The target was a DUF1850 domain-containing protein from Thalassospira.

Target sequence: MGLCILTASKAISLAITAFTLSWMHSVEHTGWQEDYHITPAGLELVQARVKGSGAGMEPPPDAILKDDWWVYTPHLQPLPELNLAASGATGGGWHVCSPQLKNCLDLGEQAQAPIKVTPCDVDGPTGTVSAHG

Starting binder sequence: QSYMAKLQNYEQEMQHVMFMMQIVMQQYMEKKAENGDGEDSEEEKALKKYYMMLYKRLMTLMKDYMEVYMEMLMDMLQ

Co-folded model of the target and the binder:
């Protein structure tokens, strides 16, 4: 199993089984994290985490506080894909991190069509692949 | 950071939040149809909690967007 990321200019293939998708507001220094497991049925959102902001830190009543993050277990069925908007804002963008990667990926730093993130078959080491038509 | 870059940042996150809200609502409606009009199952309750968190986040992003937009307009009136 693996993760395929299709941008306007390239396709990236990662031999990983789990990842964290995150973003930060440069103005508020707040954070959101989404933990995914990659399964044959799709991208399973196993946990969402929200760190407070200057616009209010009022999580829903049933959220659990853990290490300064409010933690949610959403019980979603696996998603077939993620479509990440890419506005090109300086200091903005998506981060994909995994314990199985040496470095996180930064995505969406330039304006482009939405970035598609899907489960895919990857049999080799982590690497970059070109999109094939 | 320019006003446009800040607004673009908020728009990007708002689009993701709205995408996730659409998924959650769709799955909630599917579970509701399976279970009927009785009391919500634990799955339905969890989906509703997550939807409300996303909605709250969206409202916060919209408020912050409008604050930056108003700052931009006030600077233009100088």
């Amino acid at each position: 199993m693996g993760l395929c990321i299709l941008t306007a200019s390239k396709a990236i293939s990662l031999a990983i089984t789990a990842f964290t998708l995150s973003w930060m507001h440069s103005v508020e220094h707040t954070g959101w994290q989404e933990d995914y497991h990659i399964t044959p049925a799709g991208l399973e959102l196993v946990q969402a985490r929200v760190k407070g902001s200057g616009a209010g830190m009022e999580p829903p009543p049933d959220a659990i506080l853990k290490d300064d993050w409010w933690v949610y277990t959403p019980h979603l069925q696996p998603l077939p894909e993620l479509n990440l908007a890419a506005s090109g804002a300086t200091g903005g963008g998506w981060h994909v991190c995994s314990p199985q990667l040496k470095n996180c990926l930064d995505l969406g730093e330039q304006a482009q069509a939405p970035i598609k993130v899907t489960p895919c078959d990857v049999d080799g080491p982590t690497g970059t692949v070109s999109a094939h038509g | 950071q320019s006003y446009m870059a800040k607004l673009q940042n908020y728009e990007q996150e708002m689009q993701h939040v709205m995408f996730m809200m659409q998924i959650v609502m769709q799955q909630y409606m599917e579970k509701k149809a399976e279970n009927g009009d009785g009391e919500d199952s634990e799955e339905e309750k969890a989906l509703k909690k997550y939807y409300m968190m996303l909605y709250k986040r969206l409202m916060t992003l919209m408020k912050d967007y409008m604050e930056v937009y108003m700052e931009m307009l006030m600077d233009m009136l100088q």

All structures and outcomes here were predicted by computation, and none was tested experimentally.

## Round 1: positions 8 and 20

Given threonine in place of Gln8 and lysine in place of Met20, the binder was predicted to bind worse than the starting design, which was kept. Both mutations lay in the first helix. Thr8 kept the contact with target Ala89 and added Ser87, while Lys20 traded packing against target Leu79 for a salt bridge with Glu34. The charge pair may have been poor compensation for a hydrophobic contact, but neither mutation was tried alone.

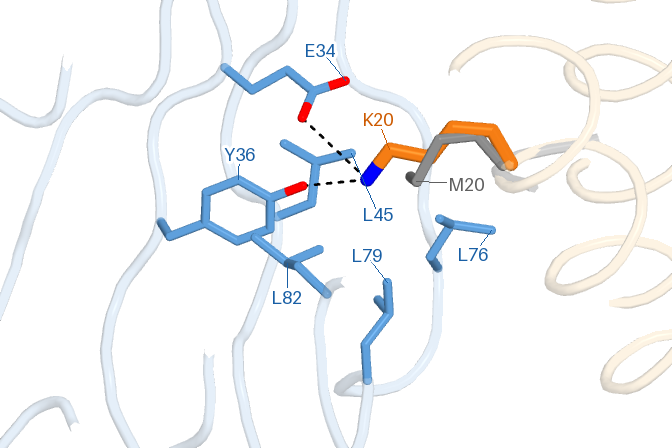
Lysine in place of Met20 near target Glu34 and Leu79, with the old side chain gray, the new one orange and target residues blue. The close-ups each come from a single predicted structure, whose polar contacts are dashed; the description keeps to bonds found in a majority of the models.

## Round 2: position 53

The takeaway for tyrosine in place of Met53 was that predicted binding improved, making this the running best. In the second helix, methionine had touched target Trp32, Pro60 and Tyr72; tyrosine lay against the loop of Pro59, Pro60 and Pro61. Aromatic rings stack well on prolines, which plausibly explained the gain. Binder Lys56 also formed a salt bridge with target Glu58.

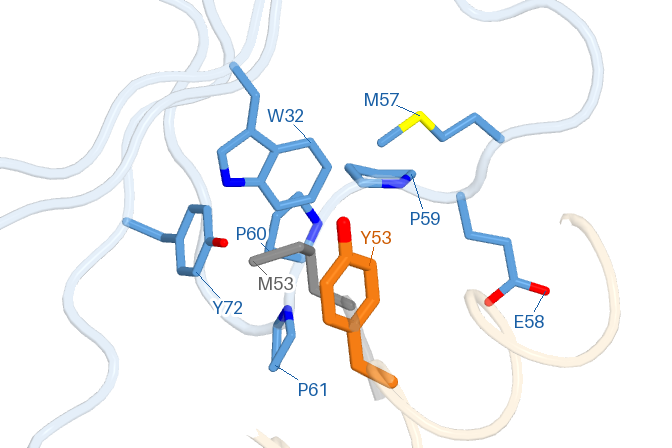
Tyrosine in place of Met53, with target Trp32, Pro59, Pro60 and Pro61.

## Round 3: position 8

Leucine in place of Gln8 left computed binding flat against the running best and was not kept. The backbone hydrogen bond to target Ser87 and the contact with Ala89 both survived, and extra packing against Ser87 brought no evident benefit.

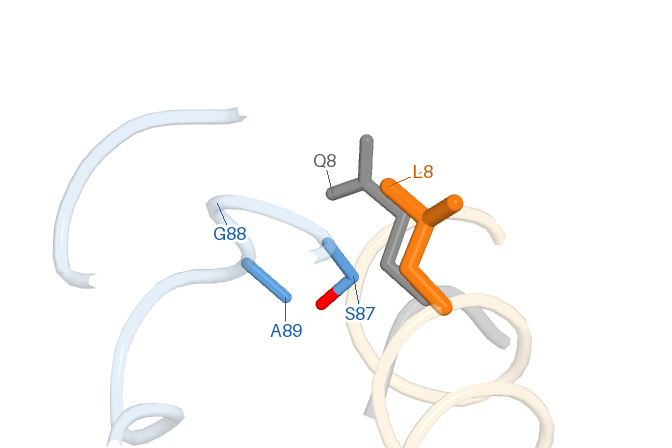
Leucine in place of Gln8, beside target Ser87, Gly88 and Ala89.

## Round 4: position 24

The modeled complex suggested that leucine in place of Val24 greatly loosened binding, so valine stayed. Both side chains met target Leu76 from the first helix, but in the mutant, binder Tyr50 lost its own contact with that residue. The larger leucine may have crowded a closely fitted spot.

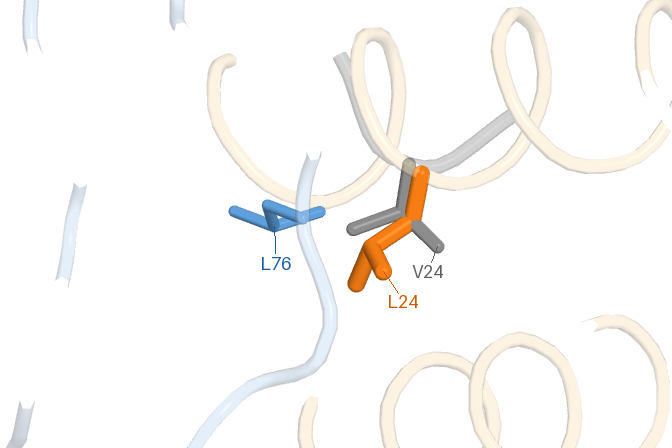
Leucine in place of Val24, beside target Leu76.

## Round 5: positions 1, 6, 43 and 53

Methionine in place of both Gln1 and Lys6, aspartate in place of Glu43 and serine in place of Tyr53 together impaired predicted binding and were dropped. Of the target's three loop prolines, Ser53 reached only Pro60, and the shorter Asp43 lost the hydrogen bond to target Gln77. Met1 picked up target His25, while Met6 left Val27 and only grazed Glu28. The loss could not be assigned to one mutation.

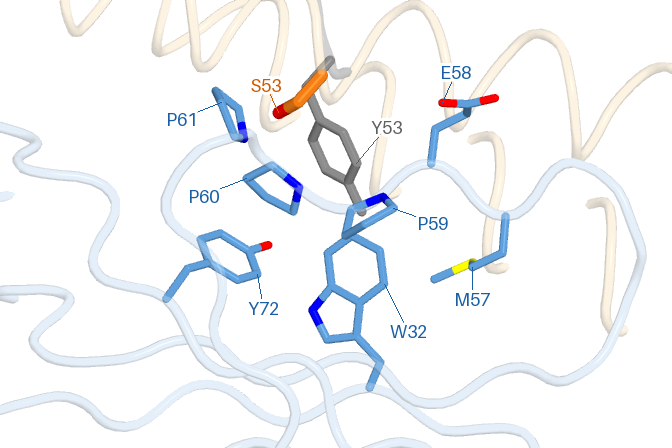
Serine in place of Tyr53, with target Pro59, Pro60 and Pro61.

## Round 6: position 6

With tryptophan in place of Lys6, the binder was expected to grip about as tightly as the running best, and lysine stayed. Either residue rested against target Val27, so the large ring apparently offered little beyond what lysine's hydrocarbon stem supplied.

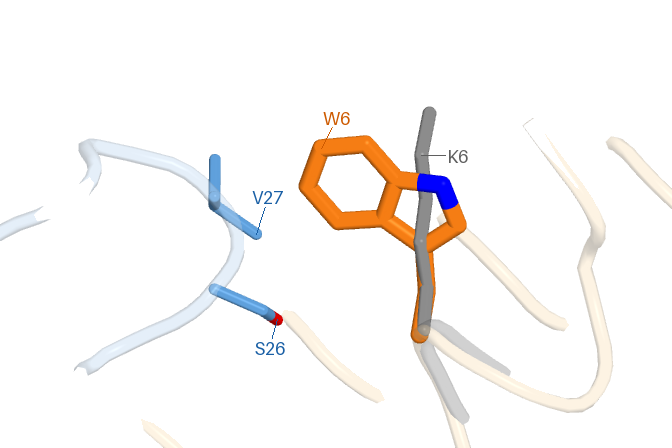
Tryptophan in place of Lys6, near target Ser26 and Val27.

## Round 7: positions 9 and 57

Given tyrosine in place of Asn9 and leucine in place of Arg57, the binder was predicted to bind better, and both were carried forward. Position 9 moved from target Ser26 to His25 and Ala89. Leu57 kept arginine's contacts with target Trp32 and Met57 and added Ser53, while binder His16 and Val17 also reached target Trp32. Broader nonpolar packing may have helped, though the two mutations' shares were unresolved.

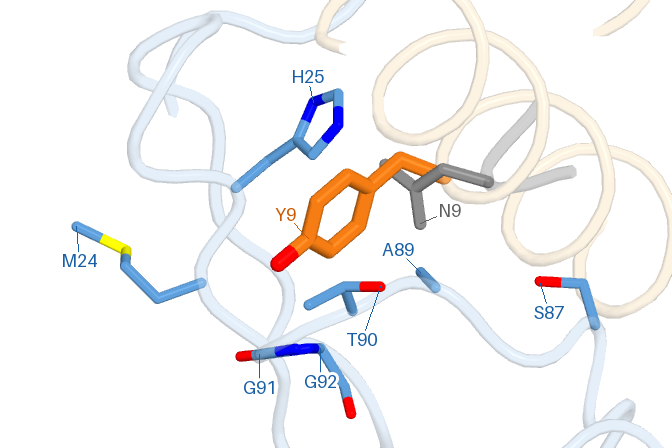
Tyrosine in place of Asn9, with target His25 and Ala89.

## Round 8: positions 10 and 60

For histidine in place of Tyr10 and leucine in place of Thr60, the takeaway was that modeled binding deteriorated sharply; neither was kept. Tyr10 had hydrogen-bonded to target Glu28, whereas His10 lay against Ser26 and Val27. Position 60 moved from target Gly54 to Met57. Either the lost bond or the added bulk could have been responsible.

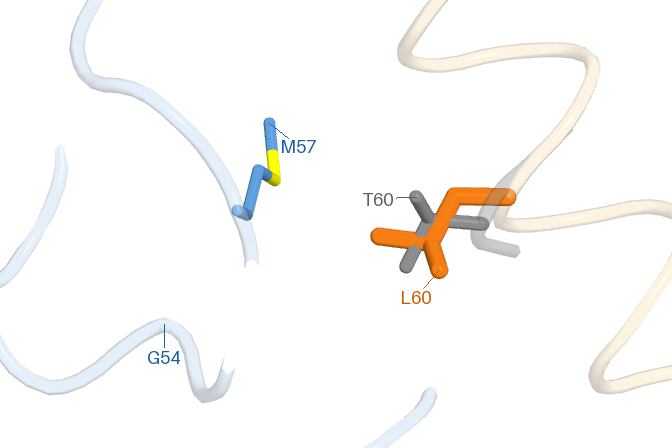
Leucine in place of Thr60, near target Gly54 and Met57.

## Round 9: positions 12 and 16

Asparagine in place of Gln12 and leucine in place of His16 sent predicted binding far below the running best and were discarded. Gln12 had touched target Ala85. His16 had sat among target Trp23, Trp32 and Trp94 while hydrogen-bonding to Glu34, and leucine could supply neither its ring nor that bond. The mutant could not be placed reliably on the target, leaving its contacts and the cause uncertain.

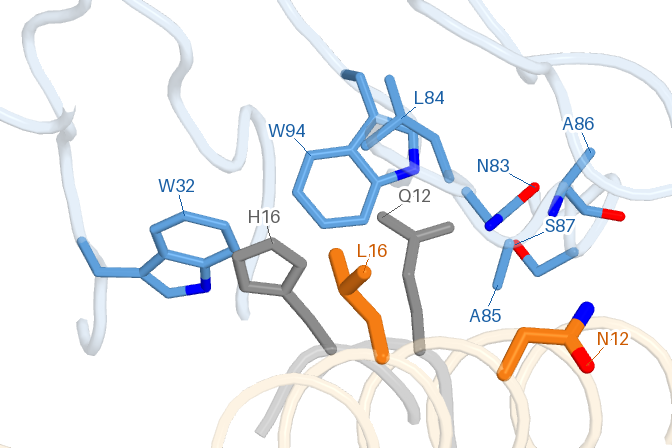
Asparagine in place of Gln12 and leucine in place of His16, with target Trp32, Ala85 and Trp94.

## Round 10: positions 8, 9, 12 and 53

The modeled complex suggested that methionine in place of Gln8, glutamine in place of Tyr9, leucine in place of Gln12 and valine in place of Tyr53 greatly loosened binding. None was kept. Met8 lost the hydrogen bonds to target Ser87, Gln9 moved to target Gly92 and Gly93, and Leu12 added target Trp94. Val53 touched target Pro60 and Tyr72 but gave up Met57, Pro59 and Pro61. The whole binder also shifted, obscuring individual effects.

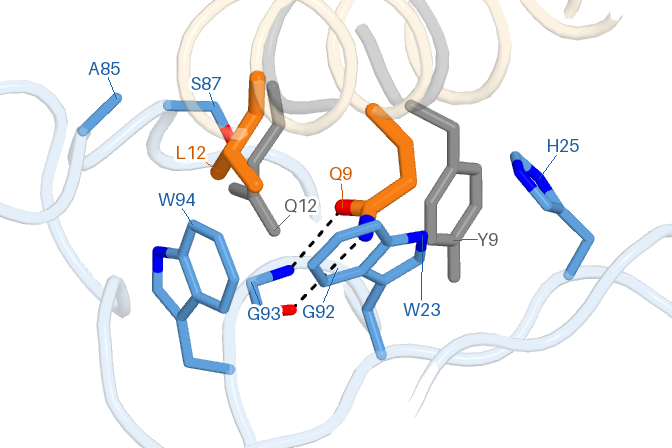
Glutamine in place of Tyr9 and leucine in place of Gln12, with target Ala85, Gly92, Gly93 and Trp94.

## Round 11: positions 12 and 56

Threonine in place of Gln12 and proline in place of Lys56 severely impaired computed binding and were dropped. Thr12 kept target Ala85 and added Trp23 and Trp94, while Pro56 lost the salt bridge to target Glu58. Proline lacks the backbone hydrogen that a helix needs and may have distorted the second helix, although threonine could also have contributed.

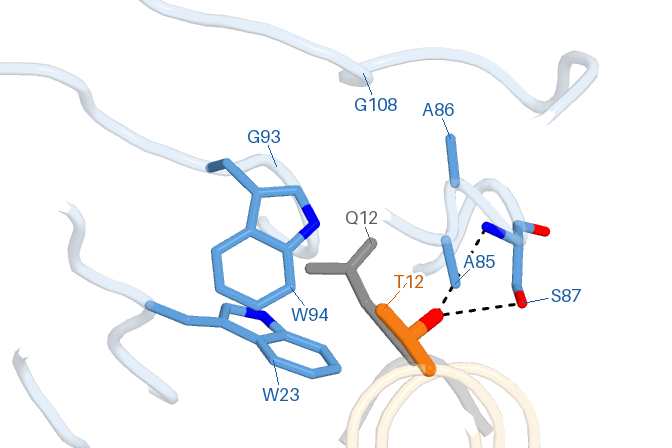
Threonine in place of Gln12, with target Trp23, Ala85 and Trp94.

## Round 12: positions 5, 8, 9 and 57

Once it had aspartate in place of Ala5, leucine in place of Gln8, glutamate in place of Tyr9 and arginine in place of Leu57, the binder was expected to grip more tightly. All four entered the running best.

Ala5 had only brushed target Ala89; Asp5 packed there and hydrogen-bonded to the side chain and backbone of Thr90. Glu9 retained target His25 and Ala89, added Val27 and bonded similarly to Ser26. The restored Arg57, still against target Trp32, now formed a salt bridge with Glu28. These polar links plausibly drove the gain, since Leu8 alone had been neutral earlier. The gain came even though binder His16 lost its hold on target Trp32 and Glu34.

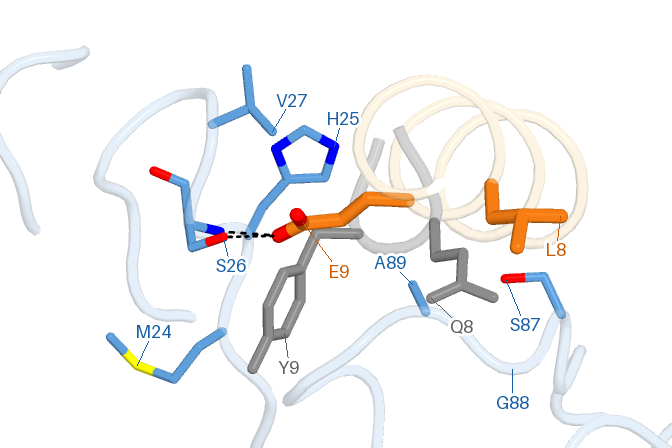
Glutamate in place of Tyr9 and leucine in place of Gln8, with target His25, Ser26, Ser87 and Ala89.

## Round 13: position 1

Given valine in place of Gln1, the binder was predicted to bind worse, so glutamine stayed. This terminal residue had only skimmed target Ser26 and Val27, and valine settled against Val27. Meanwhile, binder Gln12 and Glu13 lost hydrogen bonds to target Gly92 and Trp23, respectively. The local contact alone did not explain the decline.

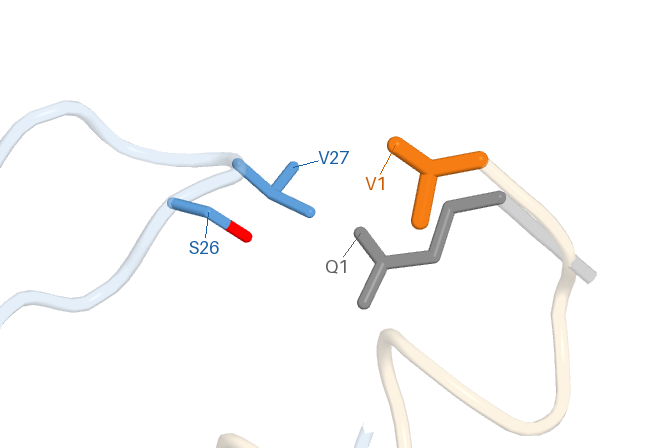
Valine in place of Gln1, near target Ser26 and Val27.

## Round 14: position 53

The takeaway for methionine in place of Tyr53 was a steep fall in predicted binding, and tyrosine was retained. Methionine turned to target Trp32 and Tyr72, abandoning all three prolines, and binder Arg57 lost its salt bridge to target Glu28. This reversal of round 2 strengthened the case for a ring against the proline loop.

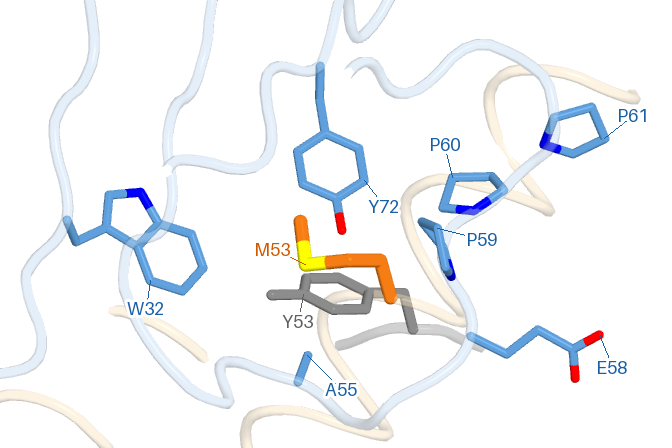
Methionine in place of Tyr53, with target Trp32, Pro59, Pro60, Pro61 and Tyr72.

## Round 15: position 9

Isoleucine in place of Glu9 brought computed binding down against the running best and was not kept. It touched target Ser26, Ala89 and Gly92 but lost His25, Val27 and the hydrogen bonds to Ser26. Nonpolar packing apparently could not replace glutamate's polar hold on this loop.

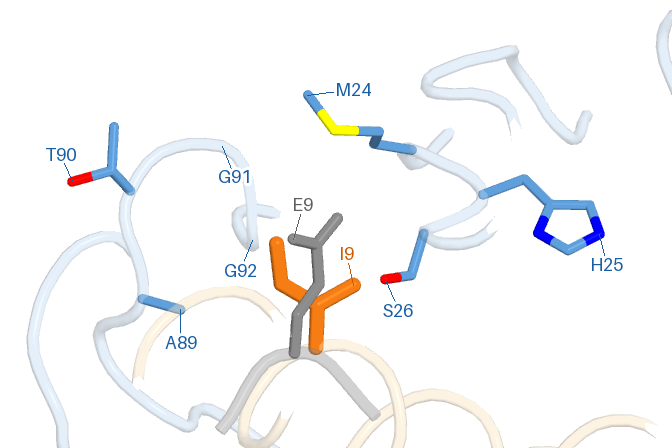
Isoleucine in place of Glu9, with target Ser26, Ala89 and Gly92.

## Round 16: positions 9, 13, 52 and 67

The modeled complex suggested that glutamine in place of Glu9, asparagine in place of Glu13 and lysine in place of both Met52 and Glu67 loosened binding. The running best stood. Gln9 bonded to the backbone of target Met24 instead of Ser26, and the shorter Asn13 lost the hydrogen bond to target Trp23. Binder positions 52 and 67 made no lasting target contact before or after, so the first-helix mutations seemed the likelier cause.

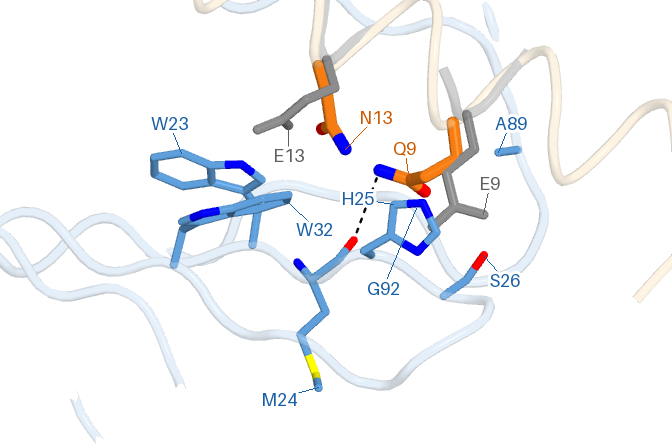
Glutamine in place of Glu9 and asparagine in place of Glu13, with target Trp23, Met24, His25 and Ser26.

## Round 17: position 56

Histidine in place of Lys56 made no appreciable difference to predicted binding and was not adopted. The salt bridge to target Glu58 dwindled to a glancing contact. It therefore seemed dispensable, and its loss was unlikely to explain round 11.

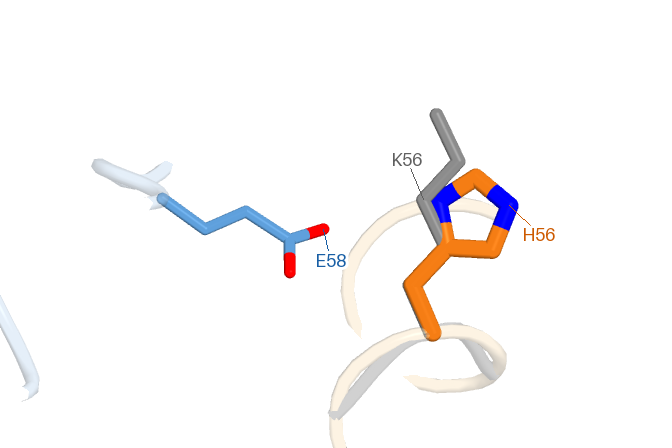
Histidine in place of Lys56, beside target Glu58.

## Round 18: positions 10, 12, 57 and 61

With glutamine in place of Tyr10, aspartate in place of Gln12 and proline in place of both Arg57 and Leu61, the binder was expected to grip far more loosely, and the set was discarded. Gln10 lost target Val27, Asp12 lost target Trp94 and Gly92, and Pro57 lost the salt bridge to target Glu28. Pro61 lay against target His25. The binder shifted, and its Asp5 came away from target Thr90. Two prolines probably disturbed the second helix, though their effect was not isolated.

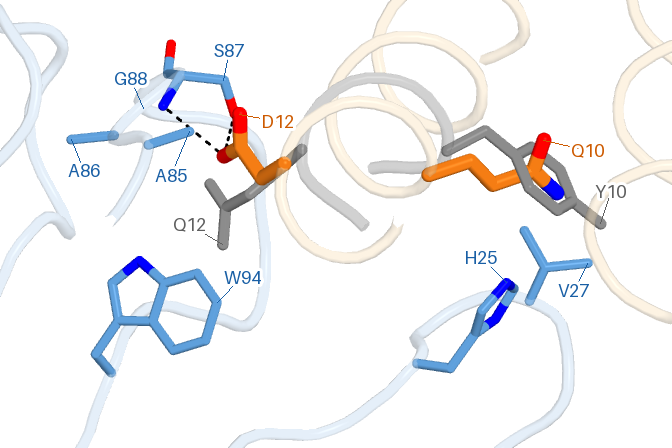
Aspartate in place of Gln12 and glutamine in place of Tyr10, with target His25, Val27, Ser87 and Trp94.

## Round 19: position 57

Given valine in place of Arg57, the binder was predicted to bind worse, and arginine stayed. Valine kept target Trp32 and added Met57 but could not pair with Glu28, suggesting that the charge mattered. Leucine here had been part of a gain in round 7, but alongside another mutation and before this salt bridge had formed.

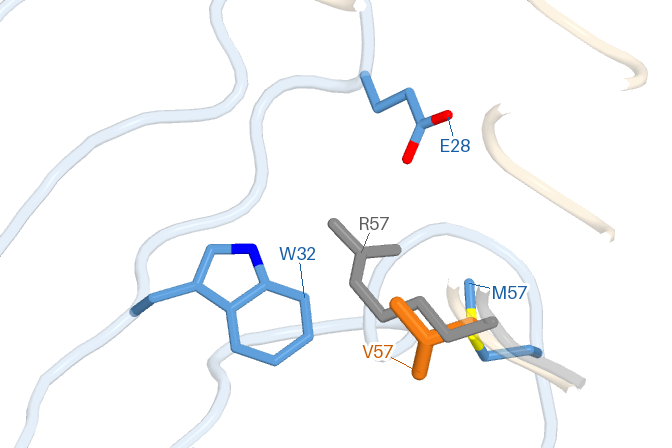
Valine in place of Arg57, with target Glu28, Trp32 and Met57.

## The resulting design

The best design came from round 12 and was predicted to bind far better than the start, with a confidently modeled interface. It carried aspartate in place of Ala5, leucine in place of Gln8, glutamate in place of Asn9 and tyrosine in place of Met53.

Final sequence: QSYMDKLLEYEQEMQHVMFMMQIVMQQYMEKKAENGDGEDSEEEKALKKYYMYLYKRLMTLMKDYMEVYMEMLMDMLQ

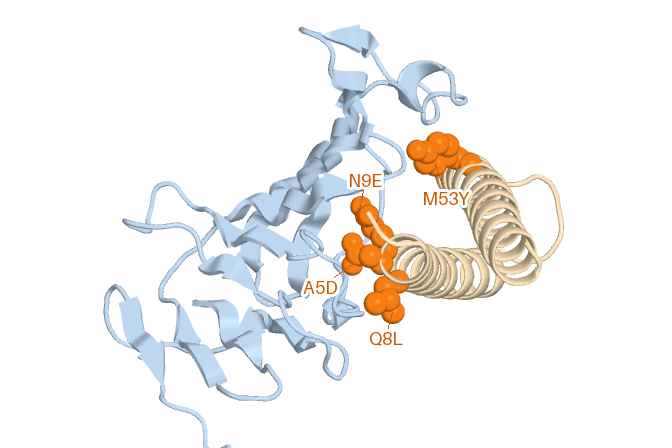
The final complex, with the target pale blue, the binder pale orange and side chains that differ from the start as orange spheres.

## What the predictions favored

On the binder's second helix, the clearest preference was for an aromatic ring, tyrosine, at position 53 against target Pro59, Pro60 and Pro61. Arginine was favored at 57, where it could both lie on target Trp32 and pair with Glu28.

On the first helix, the predictions favored glutamate at 9, hydrogen-bonded to target Ser26, and compact valine at 24 against target Leu76. Combined mutations gave less direct support for binder Asp5 at target Thr90, binder Tyr10 near target His25 and Val27, and hydrophobic Met20 at target Leu79. The same held for the binder's polar Gln12, Glu13 and His16 around target Trp23 and Trp94. Binder positions 6, 8 and 56 each tolerated a substitution.

The predictions argued against smaller nonaromatic residues at 53, extra bulk at 24, isoleucine at 9, valine at 1 or 57 and, less directly, prolines within the second helix. An added hydrophobic contact did not reliably improve modeled binding, especially when a hydrogen bond or salt bridge was lost with it.